Designing a minibinder against a carboxypeptidase regulatory-like protein

The target was a carboxypeptidase regulatory-like domain-containing protein from Planctomycetia, possibly just one domain of it, with this sequence: MLRHVAVASLLLSAVGCGSDVPFEYLRVQGRLTYEDGSVIPASGIRLQFVPVDAQPVDGAYPRPASADVDAQGNFKNVTSYKYGDGLIPGKHKVAIFYANDKDGKLLVPKEFTHAGTTSLVVDTADAPFEMKVPKP

The starting design was a 67-residue minibinder: QYPFPDEPPKDPESIREMLEAAREFAERSPEFKRIYDRFIAENGGRYSERAVTRLYDAFAYLYLNAQ

Predicted starting complex, target first:
């Protein structure tokens, strides 16, 4: 008579399950530059990562993530739900916000500034990301 | 068009802005309309942080992937 099958399930409740959402996150980082490797000369660039592979779970929807791009084009603290937690595994569309010079001139092609038009796609399996855009 | 701030809105004015944008998207998205209508019916004009967060997440996912 085997009554201890349920005992094996005790193992995991206390680890990694403190989140209010049913998603796992992978810490990721990368760099955003022009195709020639030069830094985009804007301050305060912000990335939006929109998950395209992840599916809703029990009515919970995967949230877009964000990251700030530093003066060297690097981004480290990609955040979906809790600061620096990273991305849900899989592919994400990437939109680029605030890539403007001091006069408001856009420094990336306009299509990259909106999730609906961007051709930037990254996969968490390919992190750390090397993201390159053409000059406008 | 709605900017989708990094976090779900918390103040009444920001919540109202999101709800108006969400209502407009529901008019053209049957999947989202079902979610939106349930949100309205269940909350009766009083919106807990949890309820607002769940609507924001669904709205962002469906809207940004529908572009």
């Amino acid at each position: 008579m085997l009554r201890h099958v349920a005992v094996a399930s005790l193992l995991l409740s206390a680890v990694g399950c403190g989140s209010d959402v049913p998603f796992e996150y992978l810490r990721v980082q990368g760099r955003l530059t022009y195709e020639d490797g030069s830094v985009i000369p804007a301050s305060g660039i912000r990335l939006q990562f929109v998950p395209v592979d992840a599916q809703p779970v029990d009515g919970a929807y995967p949230r877009p993530a964000s990251a700030d791009v530093d003066a060297q084009g690097n981004f480290k603290n990609v955040t979906s739900y809790k600061y620096g937690d990273g991305l849900i595994p899989g592919k994400h569309k990437v939109a680029i916000f605030y890539a403007n010079d001091k006069d408001g001139k856009l420094l990336v092609p306009k299509e990259f500034t909106h999730a609906g038009t961007t051709s930037l796609v990254v996969d968490t399996a390919d992190a750390p990301f090397e993201m390159k855009v053409p000059k406008p | 068009q709605y900017p989708f701030p990094d976090e779900p809105p918390k103040d009444p004015e920001s919540i109202r802005e999101m709800l108006e944008a969400a209502r407009e998207f529901a008019e053209r998205s049957p999947e989202f309309k079902r979610i939106y209508d349930r949100f309205i019916a269940e909350n009766g004009g009083r919106y807990s942080e949890r309820a607002v967060t769940r609507l924001y997440d669904a709205f962002a996912y469906l809207y940004l992937n529908a572009q």

The site on the target combined strand residues, including R46, Q48, V50 and F97, with loop stretches at A54–P56, Y61–P64 and H114–G116. The binder initially met it mainly through helix 3, with help from helix 2 and the N-terminal loop. All structures and outcomes here were computational predictions, and none was measured experimentally.

1. The first step was L64→F in binder helix 3, where the leucine lay against target V50, P64 and A115 and made a backbone hydrogen bond to K93. The calculation favored the mutation, and it became the running best. The phenylalanine kept V50, A115 and the hydrogen bond, and traded P64 for H114 and G116. The pose shifted too: binder Y2 and F4 gained backbone hydrogen bonds to target H114 and Q48, and binder Y56 moved from target R63 to P64. The broader ring probably suited this patch better and helped seat the N-terminal loop.

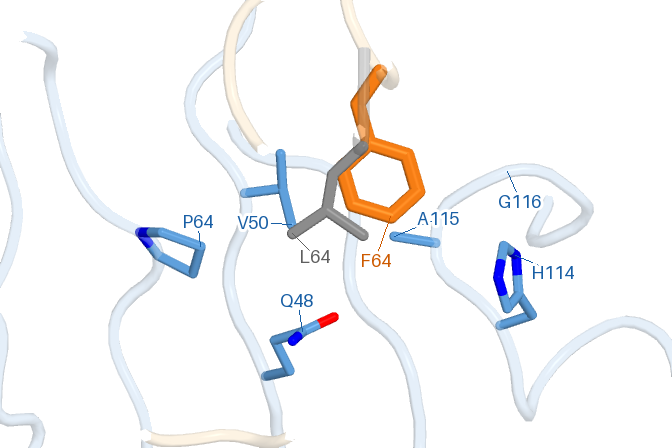
L64→F beside target V50, P64 and H114–G116, with the old side chain in gray, the new one in orange and target residues in blue. Here and below, any dashes link polar atoms that lie close in one sampled model; a bond that most other predictions lack is treated as absent in the text.

2. Y63→F removed the hydroxyl from a helix 3 tyrosine that only grazed target H114. The predicted effect was strongly negative. The variant could not be placed reliably on the target, which so marginal a contact does not explain.

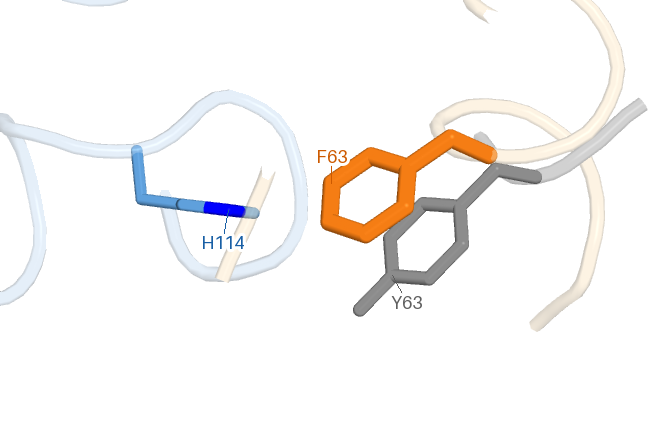
Y63→F with target H114.

3. D57→N neutralized a helix 3 aspartate that rested against target R63 and formed a salt bridge with it. The variant underperformed in silico. Asparagine still touched R63 and also reached target Y61, but the salt bridge was gone. Since the two side chains are nearly the same size, the charge was probably what mattered.

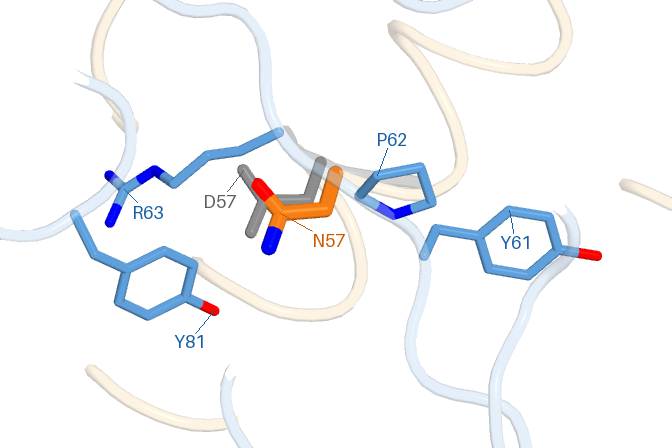
D57→N with target Y61, P62, R63 and Y81.

4. In the N-terminal loop, Y2→H replaced a residue whose backbone hydrogen-bonded to target H114. This was disfavored by the calculation. Histidine held no lasting contact with the target, so the tyrosine side chain may have helped position the main chain for that bond.

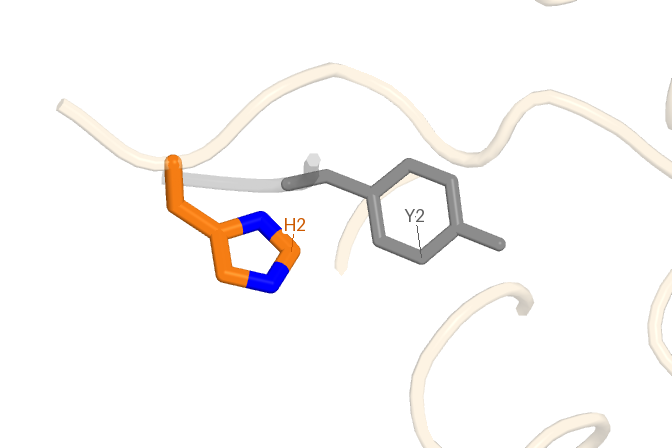
Y2→H, with the old binder overlaid on the new pose and no target residue near enough to draw.

5. A58→Y put a large ring on helix 3 where a methyl group had sat against target Y61. It underperformed by a wide margin in silico. No dependable binding mode emerged, most likely because there was too little room for a tyrosine between the helix and the target loop.

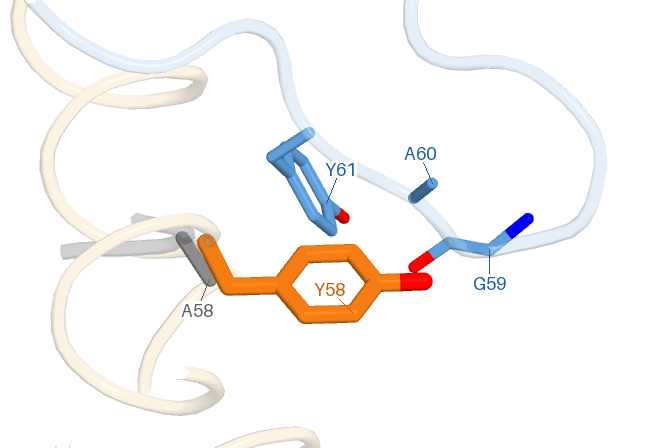
A58→Y, overlaid on the earlier design's pose, near target G59, A60 and Y61.

6. D57→E/L62→D/F64→M changed three helix 3 positions together. D57 had paired with target R63, L62 had touched target Y61, and F64 had covered target V50 and H114–G116. The calculation strongly disfavored the combination, and the binder found no convincing placement. A longer acid, a new charge beside an aromatic ring and the loss of the phenyl group could each have contributed, but their effects cannot be separated.

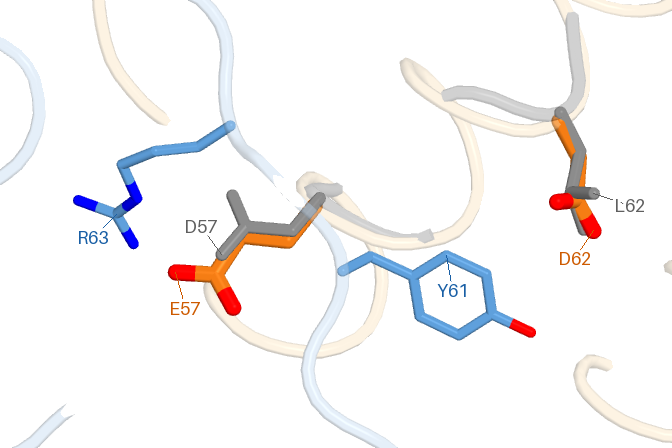
D57→E/L62→D, overlaid on the earlier design's pose, with target Y61 and R63.

7. F64→Y added a hydroxyl to the binder ring lying on target V50, H114, A115 and G116. The predicted effect was negative. Tyrosine retained only V50 and A115 and lost the backbone bond to target K93. Binder Y2 also lost its bond to H114, and binder Y56 left target P64. The patch seemed to have no good place for a longer ring with a polar tip.

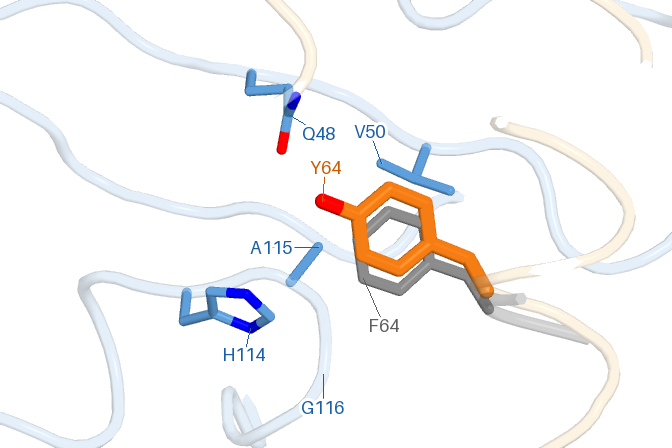
F64→Y among target Q48, V50 and H114–G116.

8. F64→G took away the side chain covering that same patch, and the variant underperformed the running best in silico. Only the backbone bond to target K93 survived at this position, and binder Y2 and Y56 lost the same contacts as in step 7. Taken with leucine and tyrosine, this suggested that the patch preferred a flat, nonpolar ring, whose fit also influenced distant parts of the interface.

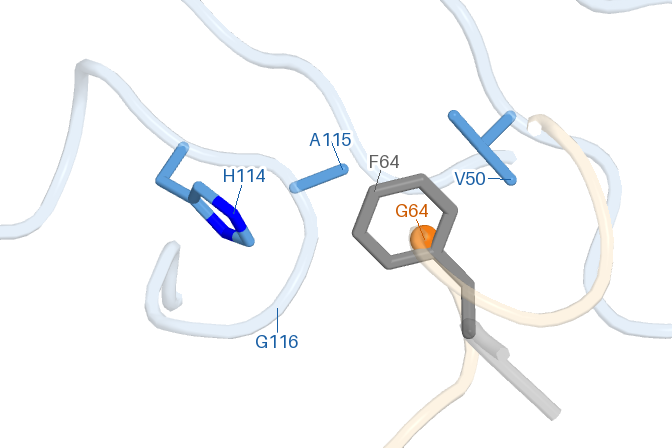
F64→G with target V50 and H114–G116.

9. F4→L exchanged an aromatic side chain for a branched one in the binder loop, at a residue whose backbone hydrogen-bonded to target Q48. The mutation was heavily disfavored by the calculation. Leucine lacked that bond and merely brushed target Q48 and F97. The ring may have held the loop in shape, although the contacts alone hardly account for so large an effect.

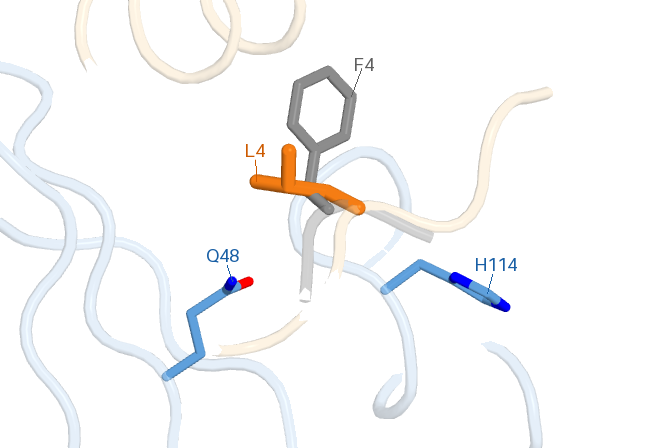
F4→L near target Q48 and H114.

10. D6→G removed a loop aspartate that leaned on target R46 and F97 and made a salt bridge with the arginine. The predicted effect was negative. Glycine made only glancing contact with target R46, Q48, S66 and F97, and binder Y56 came off target P64. The loop had probably lost an anchor while also becoming more flexible.

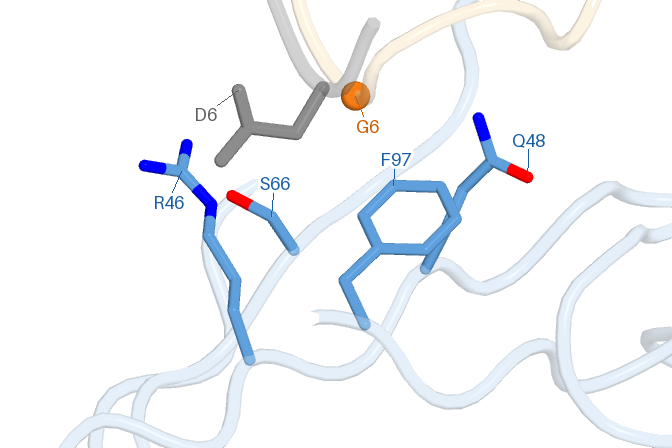
D6→G facing target R46, Q48, S66 and F97.

11. A58→L placed a branched hydrophobic side chain where the binder's alanine met target Y61. In silico it underperformed badly. Leucine still touched that tyrosine, but binder I35 and L62 no longer did, and binder Y63 replaced F64 against target H114. The added bulk seemed to wedge its neighbors away from the target, consistent with the tight space inferred in step 5.

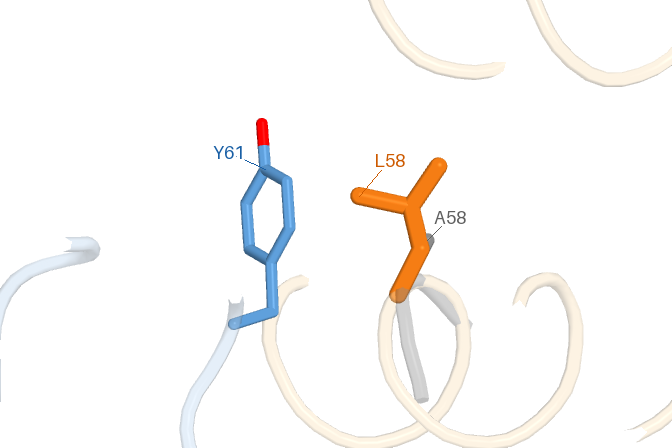
A58→L against target Y61, with the old binder overlaid on the new pose.

12. P3→R/D6→T/E7→G altered the N-terminal loop. P3 had only skimmed target F97 and H114, and E7 had grazed R46, while D6 touched F97 and held the salt bridge to R46. The variant outperformed the running best in silico and took its place. R3 lay against F97 and hydrogen-bonded to the backbone of target T113. T6 touched R46 and F97, with a hydrogen bond to the arginine, and G7 had no persistent contact. Elsewhere, binder Y61 moved its hydrogen bond from the target's A54 backbone to Q55, binder L62 left target Y61, and F64 lost its bond to K93. The reach of the new arginine is a plausible source of the gain, but no mutation was tested alone. A salt bridge to R46 was apparently dispensable in this setting.

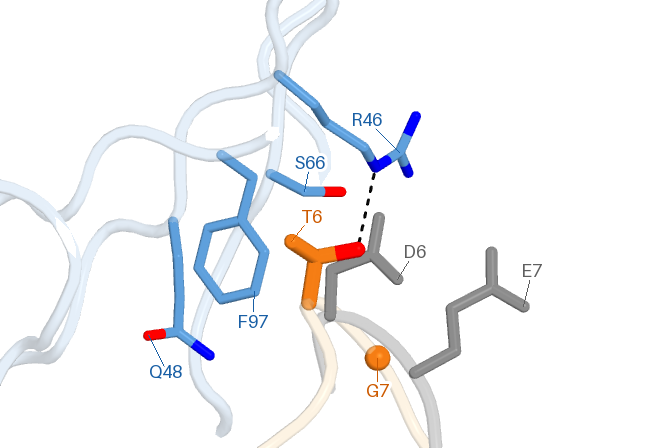
D6→T/E7→G with target R46, Q48, S66 and F97.

13. P5→G replaced a loop proline whose backbone hydrogen-bonded to target Q48. The calculation disfavored it. Glycine made only faint contact with Q48 and F97. Binder R3 lost its bond to T113, and T6 lost both its bond to R46 and its contact with F97, although binder Y63 gained target H114. Proline's rigidity had probably kept its neighbors aligned with their partners.

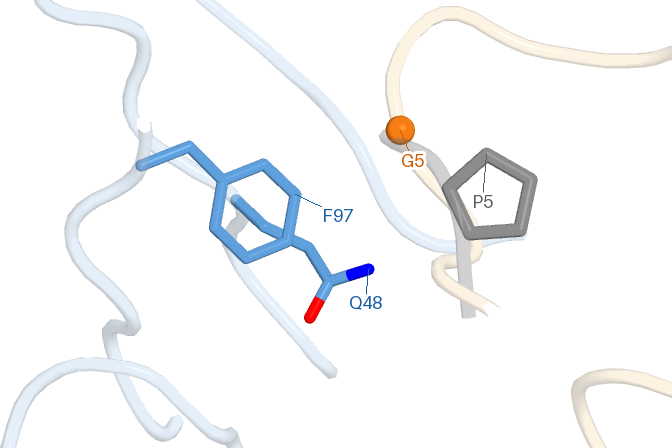
P5→G beside target Q48 and F97.

14. T53→G removed a helix 3 side chain that scarcely reached target R63. The predicted effect was positive, and this design became the running best. Glycine was just as peripheral, but binder D57 now also touched target Y61, while F64 gave up H114 and G116. The helix may have settled a little differently, though the contacts offer no clear explanation.

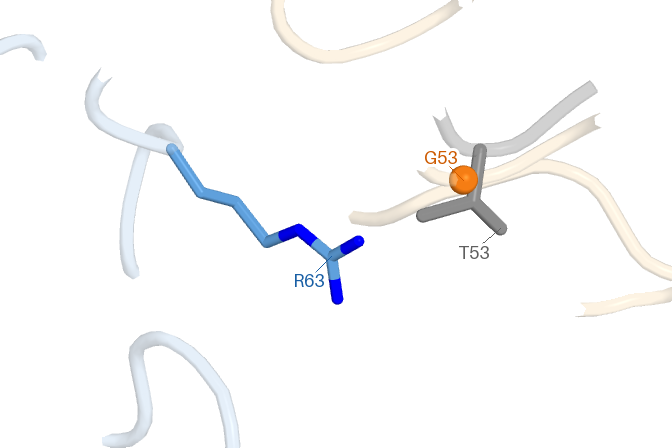
T53→G near target R63.

15. T6→P replaced the loop threonine that hydrogen-bonded to target R46 and rested on R46 and F97. This step underperformed in silico. Proline kept the packing without the hydrogen bond. Binder E31 gained a hydrogen bond to target Y61 and L62 regained contact with it, while the binder's own Y61 switched from Q55 back to the A54 backbone. As with glycine in step 10, the likely cost was leaving R46 without a polar partner at this position.

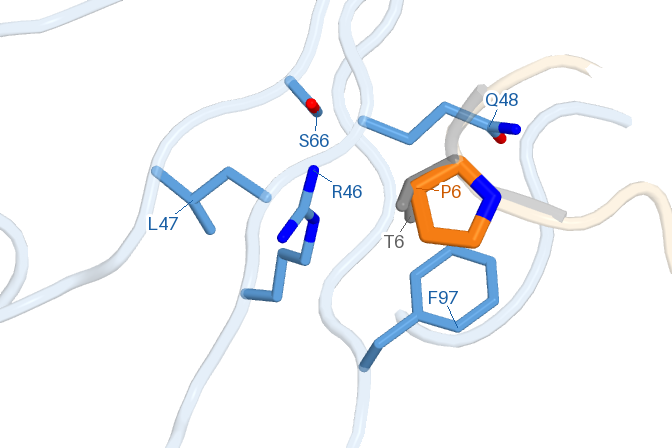
T6→P with target R46, L47, Q48, S66 and F97.

16. Y2→I/D57→S/Y61→E changed both the loop and helix 3. Y2 by then only brushed target H114, whereas D57 touched target Y61 and formed the salt bridge with R63. Binder Y61 hydrogen-bonded to target Q55 and nestled against target P56, Y61 and P62. The predicted effect was large and negative, and the complex could not be modeled with confidence. Losing the salt bridge and the aromatic packing together is a likely cause, though the share of each mutation is unknown.

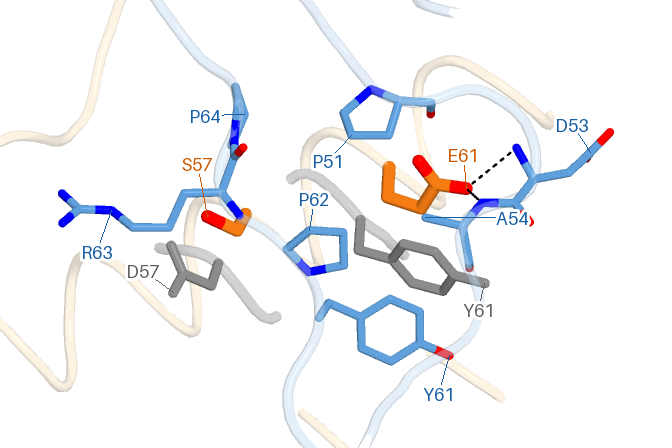
D57→S/Y61→E with target P51, D53, A54 and Y61–P64.

The best design overall came from step 14 and carried P3→R/D6→T/E7→G/T53→G/L64→F. It far outperformed the starting design in silico, and its interface was predicted with confidence. Its sequence was: QYRFPTGPPKDPESIREMLEAAREFAERSPEFKRIYDRFIAENGGRYSERAVGRLYDAFAYLYFNAQ

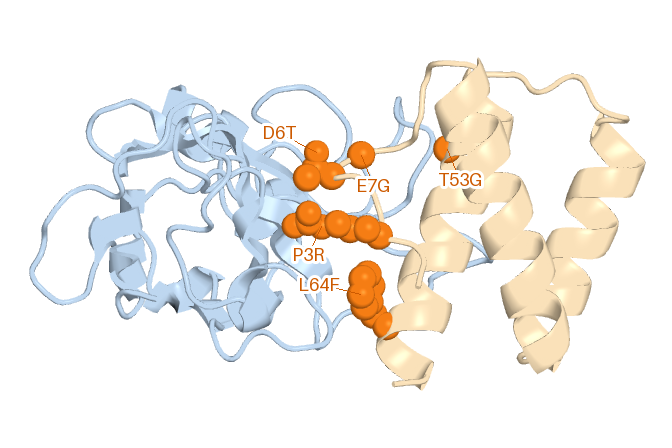
The whole final complex, with the target in pale blue, the binder in pale orange and the side chains that differ from the start as orange spheres.

The predictions favored a binder that held this target with both a helix and a loop. On helix 3 they favored aspartate at 57 to pair with target R63, a small alanine at 58 against target Y61, and phenylalanine at 64 over target V50 and A115. Binder Y61 bridged target Q55, P56, Y61 and P62, though it was never varied alone. Tyrosine at 63 and glycine at 53 were preferred for unclear reasons. Binder P8, I35, Y56 and A60 added packing along the target's Y61–P64 loop, and binder R50 paired with target D20, but none of these was mutated.

In the binder's loop, the predictions favored phenylalanine at 4 and proline at 5, with their backbones bonded to target Q48, and a side chain at 6 able to bond with target R46. Arginine at 3, reaching target F97 and T113, was favored as part of a combination. The calculations argued against bulk at 58, loss of the charge at 57, a hydroxyl or a missing ring at 64, removal of the hydroxyl at 63, histidine at 2, leucine at 4, glycine at 5, and glycine or proline at 6.